# Mutations in an antibody Fv designed against a Sphingomonas DUF1963 protein

The starting design was an antibody Fv placed with its CDR-H3 loop between a helix and neighbouring strands of the target, a DUF1963 domain-containing protein from Sphingomonas. All structures and binding effects described here were computed, not measured.

Target sequence: MTTEKTQGDAAAILKRIGLELPPTAKSEFAEQNSGQDDSARLVAVMPMGDWKALLARLPMPESDQAPFEAEANFHLGADKGQWTPGKAKGLETVQLPWHGGAESLNLGIAPAGQDEVRLFIYWYQL

Starting Fv: VH: EVQLQQSGTVLARPGASVKMSCEASGYTSTNFYIHWVKQRPGQGLEWIGAIYPGDGDTSYIQKFKGKAKLTAVTSTTSVYMELSSLTNEDSAVYYCTLDRLLSAKMYWGQGTLVTVSA VL: EIVLTQSPVTLSVTPGDSVSLSCRASRDVSSLLHWFQQTSHESPRLLIKYATSLNSGIPSRFSGSGSGTDFTLSINSVETEDFGMYFCQQEYDTSRTFGGGTKLEIK

A model of the two together, with the target as the first chain:
């Protein structure tokens, strides 16, 4: 009998992914799944300015194309429980090949109140 | 690509109200914020506030609370700004803008000139 | 509120001169500062994004430098189409304040 762990440790997930968030980031949700291919989901809120600094360090593709619009929600999967990217207003998404293309790091970013943003992370091994 | 089309020049008297529009094209969704900026002749730019067209949610800087009212038609890319109790200080060009969180691209409307005269 | 102070207010130059325009933020805004040009009564045109990145289609005579609180827009060998207003804007918070502008005019 196997029970999948639905609550993860945000710090452990970020270390596994190799992604450093600003110390001001507050985790709202963390989940990891182990199996044939590992995956993780994380939601964090951070100040807008810290997001912009993080963005400058990410290997972002040059993209303003329609496929990255939030209604597609393609890179983040379906809403489930506390994972609700489909309800995030102003959501923008991107898929990044990660660790030489062995993994996928899918990010979503949306405004969260006046001076904050909500970051959605969906990471998985390919 | 994204284009922001604004309504035309407005002539108004002191004390009146005016309403101007901004429509985004090149997108198929309403999942973005539209921001508004004021520029008086020979002056700098002032940020007014923003609206989310999907549900009409708004935010304003304090100076413009009560002066500007942002609205949207549900399920459209059209937003409106109404300026009330007009004075000469409201004479300006008003721009709508749209920017992306994942890029530095910023889109500006062509501006709406508002002239308030007695 | 984050205040951006631009200097000089007016800069009079001859075509071919090289100039630097200053923008100082009232607090650290990291590299989240943009430079715009506005000639005539047209909409502002983005020149430099994130302090140093030249926007697509902008001539290489424009460059940006700085981070934190002190930022500079440089124009190497000013051309006649460059005369007009230049504004900095911070994107560190949602107020997205602009500087008061620098007017670049012909001497």
């Amino acid at each position: 009998m196997t029970t999948e762990k639905t609550q993860g440790d945000a710090a452990a997930i970020l270390k596994r992914i190799g992604l450093e968030l600003p110390p001001t980031a507050k985790s709202e949700f963390a989940e990891q799944n182990s199996g044939q291919d590992d995956s993780a989901r994380l939601v964090a809120v951070m100040p807008m300015g810290d997001w912009k600094a993080l963005l400058a360090r990410l290997p972002m593709p040059e993209s303003d194309q329609a496929p990255f619009e939030a209604e597609a929600n393609f890179h983040l999967g379906a809403d489930k429980g506390q994972w609700t990217p489909g309800k995030a207003k102003g959501l923008e998404t991107v898929q990044l090949p990660w660790h030489g293309g062995a993994e996928s790091l899918n990010l979503g970013i949306a405004p969260a109140g006046q001076d904050e943003v909500r970051l959605f992370i969906y990471w998985y091994q390919l | 690509e994204v284009q922001l089309q604004q309504s035309g020049t407005v002539l108004a008297r002191p004390g009146a109200s005016v309403k101007m529009s901004c429509e985004a094209s090149g997108y198929t969704s309403t999942n973005f914020y539209i921001h508004w900026v004021k520029q008086r002749p020979g002056q700098g730019l002032e940020w007014i506030g923003a609206i989310y067209p999907g549900d009409g949610d708004t935010s304003y800087i304090q100076k413009f609370k009560g002066k500007a009212k942002l609205t949207a038609v549900t399920s459209t890319t059209s937003v409106y700004m109404e300026l009330s109790s007009l004075t000469n200080e409201d004479s300006a060009v008003y721009y709508c803008t749209l920017d992306r969180l994942l890029s530095a691209k910023m889109y500006w409307g062509q501006g709406t000139l508002v002239t308030v005269s007695a | 509120e984050i205040v951006l102070t631009q200097s000089p207010v007016t800069l009079s130059v001859t075509p071919g001169d090289s100039v630097s325009l200053s923008c100082r933020a009232s607090r650290d805004v990291s590299s989240l500062l943009h430079w715009f040009q506005q000639t005539s009564h047209e909409s502002p045109r983005l020149l430099i994004k994130y302090a140093t990145s030249l926007n697509s289609g902008i001539p290489s005579r424009f460059s940006g430098s700085g981070s934190g609180t002190d930022f500079t827009l440089s124009i190497n060998s000013v051309e006649t189409e460059d005369f007009g207003m230049y504004f900095c804007q911070q994107e560190y918070d949602t107020s997205r304040t602009f500087g008061g502008g620098t007017k670049l005019e012909i001497k």

Heavy- and light-chain residues carry the prefixes H: and L:, and target residues carry none. Numbering is sequential along each chain rather than by an antibody scheme.

In CDR-H3, H:L101 and H:L102 lay on a largely hydrophobic surface including M48, W51 and I109, while H:R100 formed a salt bridge with E92. H:D55 and H:D57 paired with K89. The light chain met the helix at G49 and K52, and a loop at Q114 and D115.

## H:A104→L

H:A104, in CDR-H3, had no lasting contact with the target. With leucine in its place, the Fv was predicted to bind far better, and this candidate became the running best.

The leucine lay against K52, L55 and A56 on the helix, probably covering nonpolar surface that alanine could not reach. The Fv also shifted: H:Y27 gained a hydrogen bond to E92, H:Y33 moved from P111 to M48, and H:Y52 left K89.

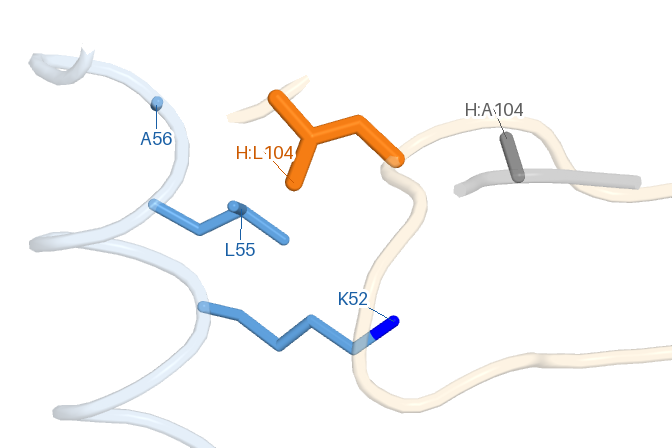
H:A104→L beside K52, L55 and A56, with the old side chain gray, the new one orange and target residues blue. In every panel, a dashed line is a polar contact in that particular model; the discussion ignores those that don't recur across predictions.

## H:N31→K/H:L101→W

H:N31, in CDR-H1, touched G90 and E92 and hydrogen-bonded to the L91 backbone. H:L101 nestled among M48, I109, A110, P111 and V117, with its backbone bonded to W51. Predicted binding was severely impaired, and the pair was discarded.

No reliable bound arrangement emerged. Tryptophan may have been too bulky for the leucine's pocket, although this candidate alone could not separate the mutations.

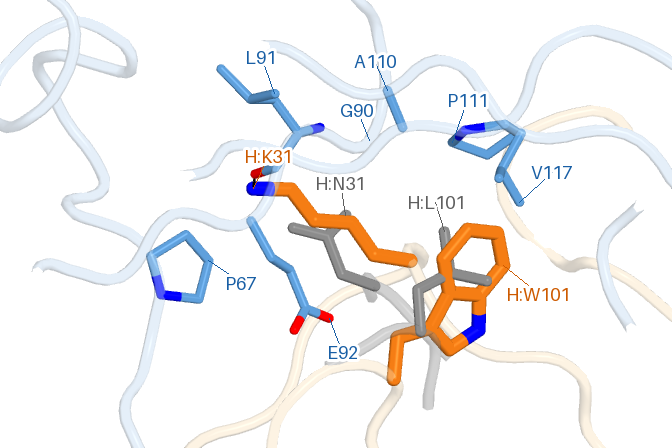
H:N31→K/H:L101→W with target residues including G90, L91, E92, P111 and V117.

## H:N31→G/H:L104→M

H:N31 lay along the G90–E92 stretch, and H:L104 covered K52, L55 and A56. The candidate bearing glycine and methionine underperformed the running best in the prediction and was dropped.

Glycine only grazed G90 and E92 and lacked the bond to L91. Methionine kept L55 and A56 but lost K52. Either loss might have outweighed new contacts elsewhere, including a hydrogen bond from L:T94 to D115.

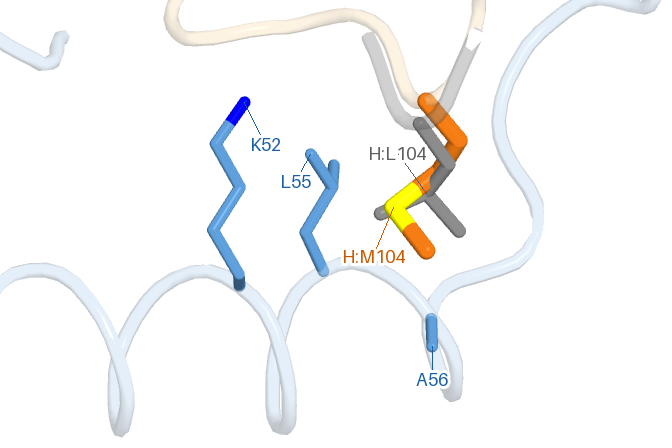
H:L104→M beside K52, L55 and A56.

## H:Y33→F/H:L104→G

H:Y33, in CDR-H1, rested on M48, and H:L104 on the helix. With both mutations made, the Fv was expected to bind far worse, so neither was kept.

Glycine made no stable contact, and phenylalanine sat on P111. The Fv shifted, restoring the starting contacts with K89 and losing the bond from H:Y27 to E92. Removing the leucine plausibly undid its earlier benefit, though the missing tyrosine hydroxyl could also have mattered.

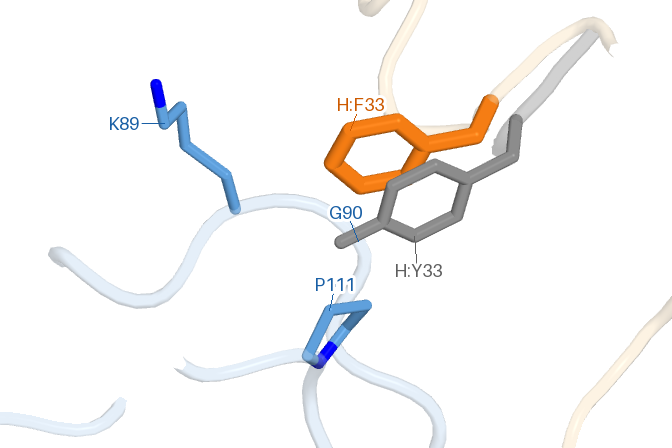
H:Y33→F near K89, G90 and P111, with the old binder laid onto the new pose.

## L:T94→Y

L:T94, in CDR-L3, touched D115. The tyrosine variant showed impaired binding in the model and was set aside.

Tyrosine still lay against D115, and L:L32 gained contact with K52, but H:L101 lost V117 and H:Y27 lost its bond to E92. The large ring may have disturbed the fit without finding a new partner.

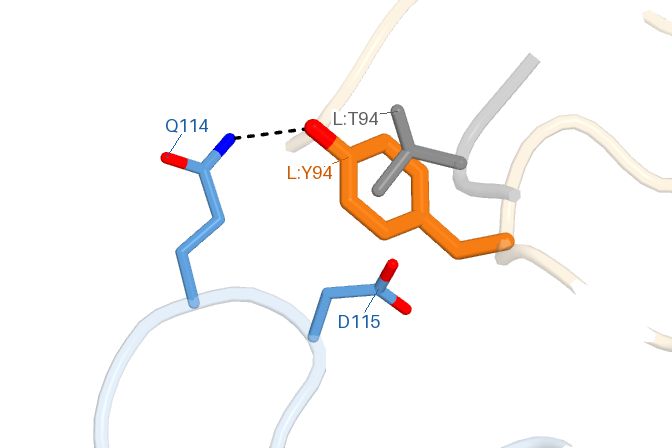
L:T94→Y beside Q114 and D115.

## H:K105→R

H:K105, in CDR-H3, leaned against the loop residue D64. The arginine candidate was predicted to perform like the running best and did not replace it.

Arginine kept the contact and added a salt bridge to D64. Such a pair on a loop may gain little, because both charges already interact well with water.

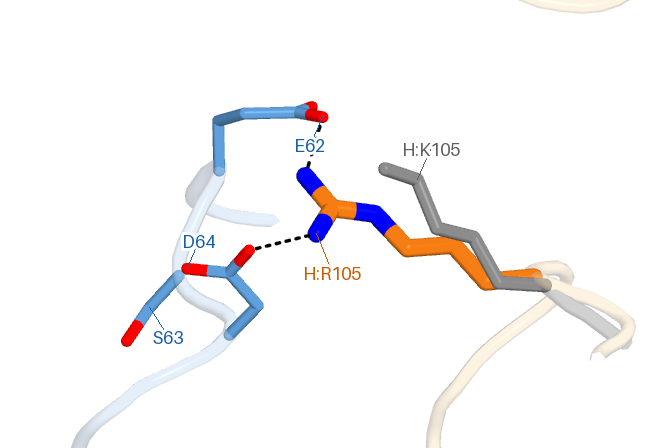
H:K105→R beside E62, S63 and D64.

## H:Y107→A

H:Y107, at the end of CDR-H3, only brushed D64. Trimmed to alanine, it gave an Fv expected to bind about equally well, and the running best stood.

Alanine had no persistent target contact, suggesting that the ring had contributed little in this pose.

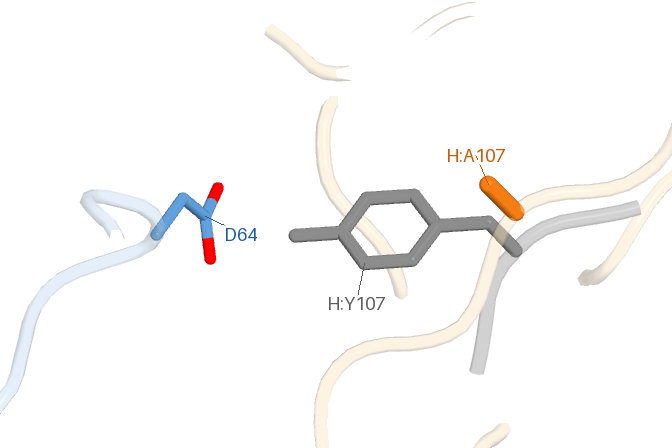
H:Y107→A near D64.

## H:S103→Y

H:S103, in CDR-H3, hydrogen-bonded to D64 and, through its backbone, to K52. Computed binding was essentially unchanged, and tyrosine was not adopted.

The new residue lay against S63, D64 and F68 and bonded to the S63 backbone. The Fv shifted, regaining contacts with K89 while H:Y27 and H:N31 lost E92. Gains and losses apparently cancelled.

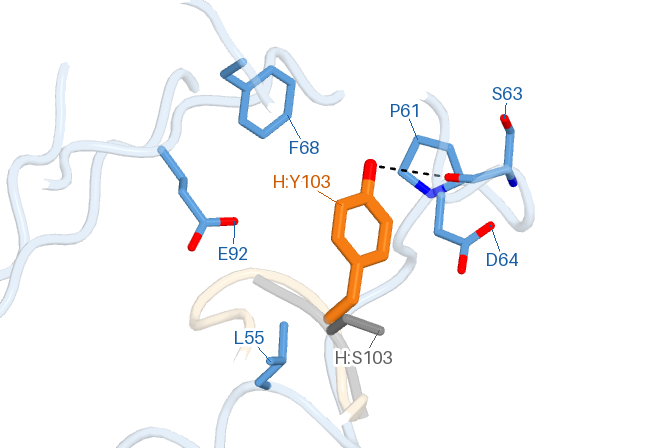
H:S103→Y with target residues including S63, D64 and F68.

## H:S103→R/H:L104→F

H:S103 bonded to K52 and D64, next to H:L104 on the helix. The candidate bearing both mutations fell far below the running best in predicted binding and was rejected.

Arginine touched A66 and made neither of serine's bonds. Phenylalanine reached L55 and A56 but not K52, and H:R100 lost its backbone bond to K52, although L:E91 gained a salt bridge there. Adjacent bulky residues may have unseated the loop, but their individual effects were unresolved.

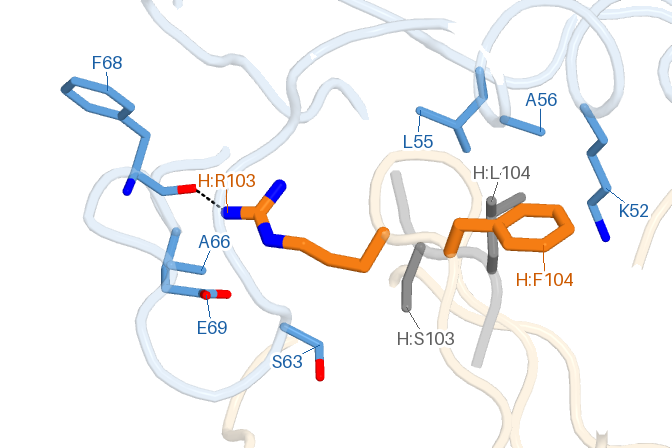
H:S103→R/H:L104→F with target residues including K52, L55, A56 and A66.

## L:T94→L

L:T94 sat against D115. With leucine substituted, the Fv was predicted to bind better, and this became the running best, retaining H:L104.

The leucine reached M48. A medium-sized aliphatic side chain probably suited this methionine better than either the short, polar threonine or the tyrosine ring, neither of which had engaged it.

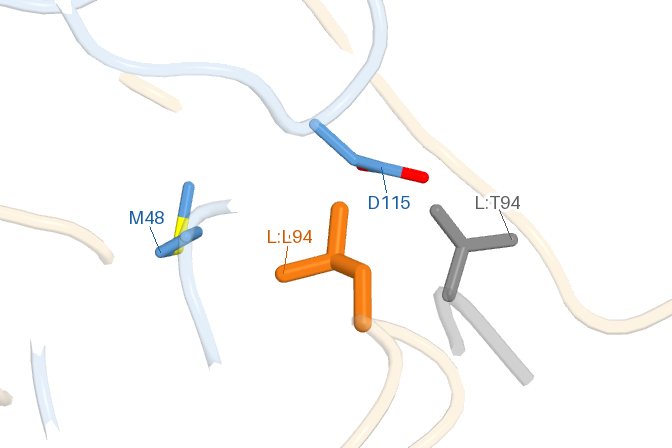
L:T94→L beside M48 and D115.

## H:S103→E/L:R96→L

H:S103 had a backbone bond to K52, and L:R96, in CDR-L3, made marginal contact with M48. Modelled binding was greatly impaired, and both mutations were abandoned.

Glutamate skimmed L55 without the K52 bond, and leucine made no sustained contact. New contacts formed in CDR-H1 and CDR-H2, while H:L102 lost M60. Since tyrosine had been tolerated at H:103, charge seemed a likelier problem than size, but losing L:R96 could also have been responsible.

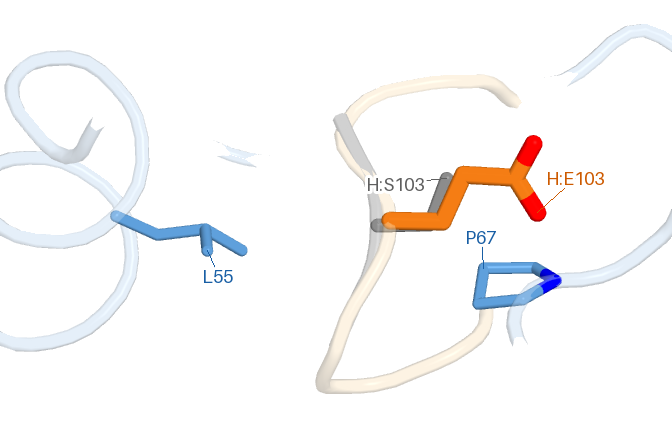
H:S103→E near L55 and P67.

## H:P53→V/H:L102→G

H:P53, in CDR-H2, had no regular target contact, whereas H:L102 pressed against W51, M60, E92, T93, V94 and I109. The candidate bearing both mutations outperformed the running best in the prediction and replaced it.

Valine likewise stayed clear of the target. Glycine gave up the side-chain contacts and formed a backbone hydrogen bond to E92. H:R100 gained contact with E92 and a bond to the F68 backbone, and H:N31 bonded to the L91 backbone. A smaller, more flexible residue may have let CDR-H3 settle against the strand, but an indirect effect of valine could not be excluded.

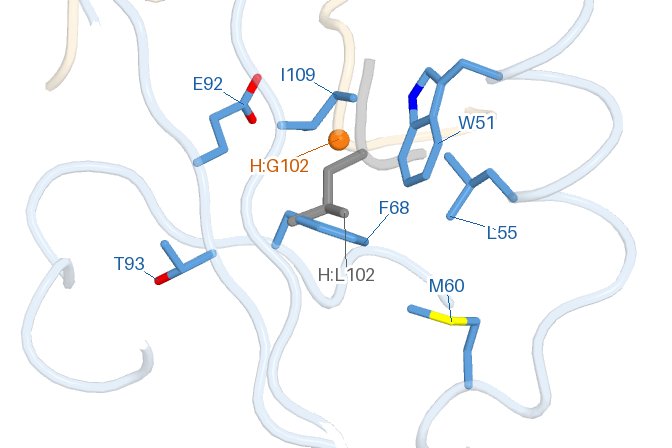
H:L102→G with target residues including W51, M60, E92, T93 and I109.

## L:L94→I

L:L94 touched M48 and bonded to D115 through its backbone. With isoleucine there, the Fv was expected to bind about as well, so leucine stayed.

Isoleucine preserved both interactions, although H:R100 lost some contact with E92. The position appeared to accept either branched aliphatic shape.

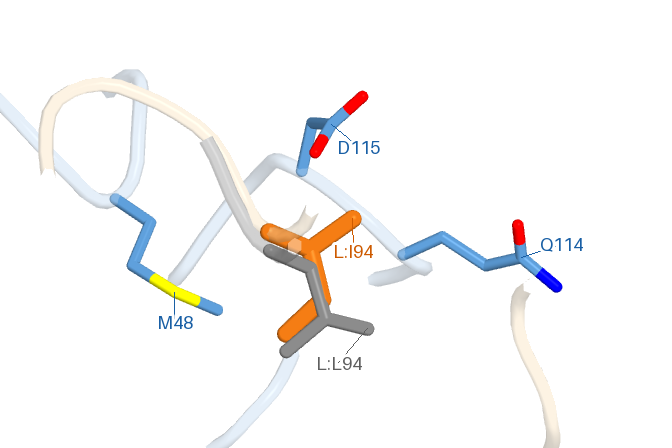
L:L94→I beside M48, Q114 and D115.

## H:L101→D

H:L101 occupied the pocket formed by M48, I109, A110, P111 and V117. Predicted binding was drastically impaired by aspartate, which was not kept.

The complex could not be modelled reliably. Burying a carboxylate among nonpolar side chains would be costly, and the leucine's hydrophobic contact would be lost as well.

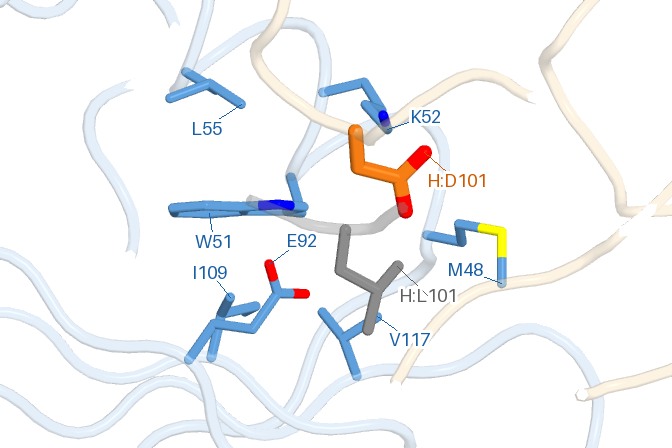
H:L101→D laid onto the earlier design's pose, near residues including M48, W51, I109 and V117.

## H:N31→K

H:N31 touched G90 and bonded to the L91 backbone. The lysine candidate was predicted to perform like the running best, which was retained.

Lysine preserved both interactions and also reached A70, bonding to its backbone. This tolerance pointed to H:L101→W as the likelier cause of the earlier paired loss, although the background had since changed.

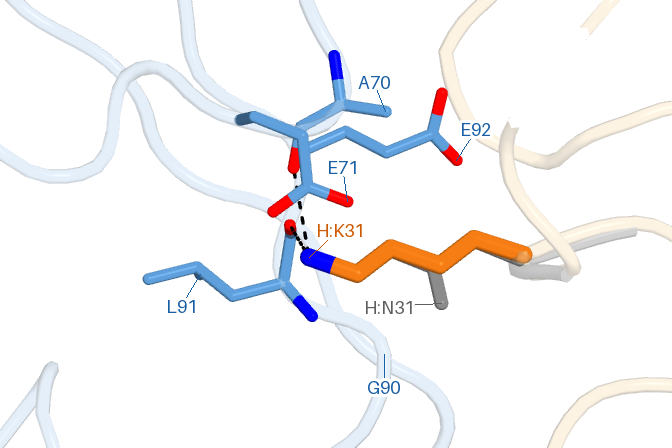
H:N31→K with target residues including A70, G90 and L91.

## H:L104→F/L:Y92→R

H:L104 lay on L55 and A56, and L:Y92, in CDR-L3, shared a backbone-to-backbone hydrogen bond with G49. With both replaced, the Fv was predicted to bind worse, and the pair was dropped.

Phenylalanine touched the same helix residues, while arginine traded the G49 bond for a salt bridge to D50. That trade or a poorer fit of the ring could have explained the decline.

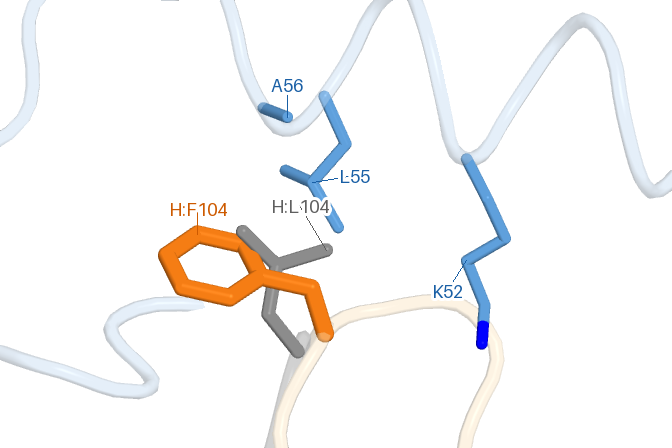
H:L104→F beside K52, L55 and A56.

## L:Y92→Q

L:Y92 met G49 through its backbone. Computed binding was about the same with glutamine, and the running best was kept.

The G49 bond survived, though H:R100 lost some contact with E92. The backbone therefore seemed to matter more here than the aromatic ring.

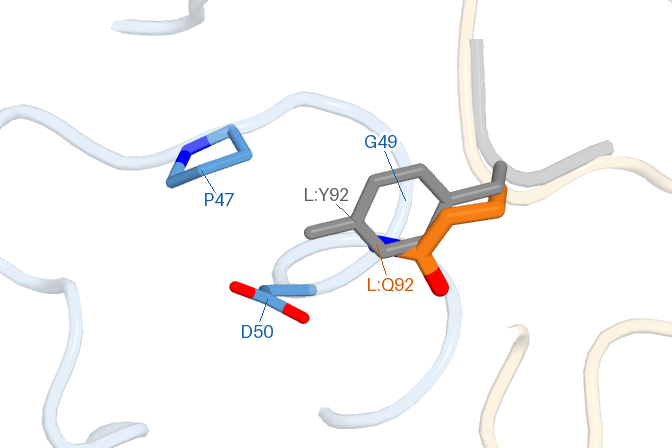
L:Y92→Q beside P47, G49 and D50.

## The final design and the target's preferences

The best design overall carried H:P53→V/H:L102→G/H:A104→L/L:T94→L. It was predicted to bind far better than the start, with a confidently modelled interface.

Final Fv: VH: EVQLQQSGTVLARPGASVKMSCEASGYTSTNFYIHWVKQRPGQGLEWIGAIYVGDGDTSYIQKFKGKAKLTAVTSTTSVYMELSSLTNEDSAVYYCTLDRLGSLKMYWGQGTLVTVSA VL: EIVLTQSPVTLSVTPGDSVSLSCRASRDVSSLLHWFQQTSHESPRLLIKYATSLNSGIPSRFSGSGSGTDFTLSINSVETEDFGMYFCQQEYDLSRTFGGGTKLEIK

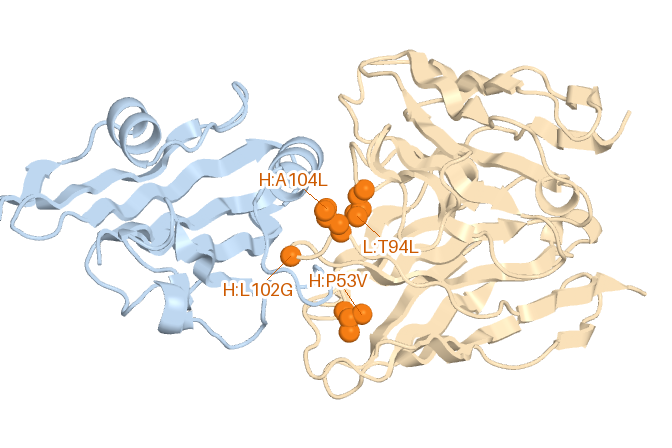
The final complex, with the target pale blue, the binder pale orange and side chains that differ from the start as orange spheres.

The predictions favored aliphatic side chains at the main nonpolar sites: leucine at H:101 in the pocket between M48 and the strands, leucine at H:104 on L55 and A56, and leucine or isoleucine at L:94 against M48. Glycine at H:102 was favored too, though tested only alongside H:V53.

Around these sat polar anchors. H:R100 and L:E91 formed salt bridges with E92 and K52, and backbone hydrogen bonds tied CDR-H3 to W51, K52 and E92 and CDR-L3 to G49 and D115. H:31, H:105, H:107 and L:92 each tolerated a single substitution, and an added salt bridge to D64 brought no predicted gain.

The predictions argued most directly against aspartate at H:101 and tyrosine at L:94. With less certainty, because the mutations came in pairs, they also disfavored tryptophan at H:101, charged residues at H:103, and glycine, methionine or phenylalanine in place of H:L104.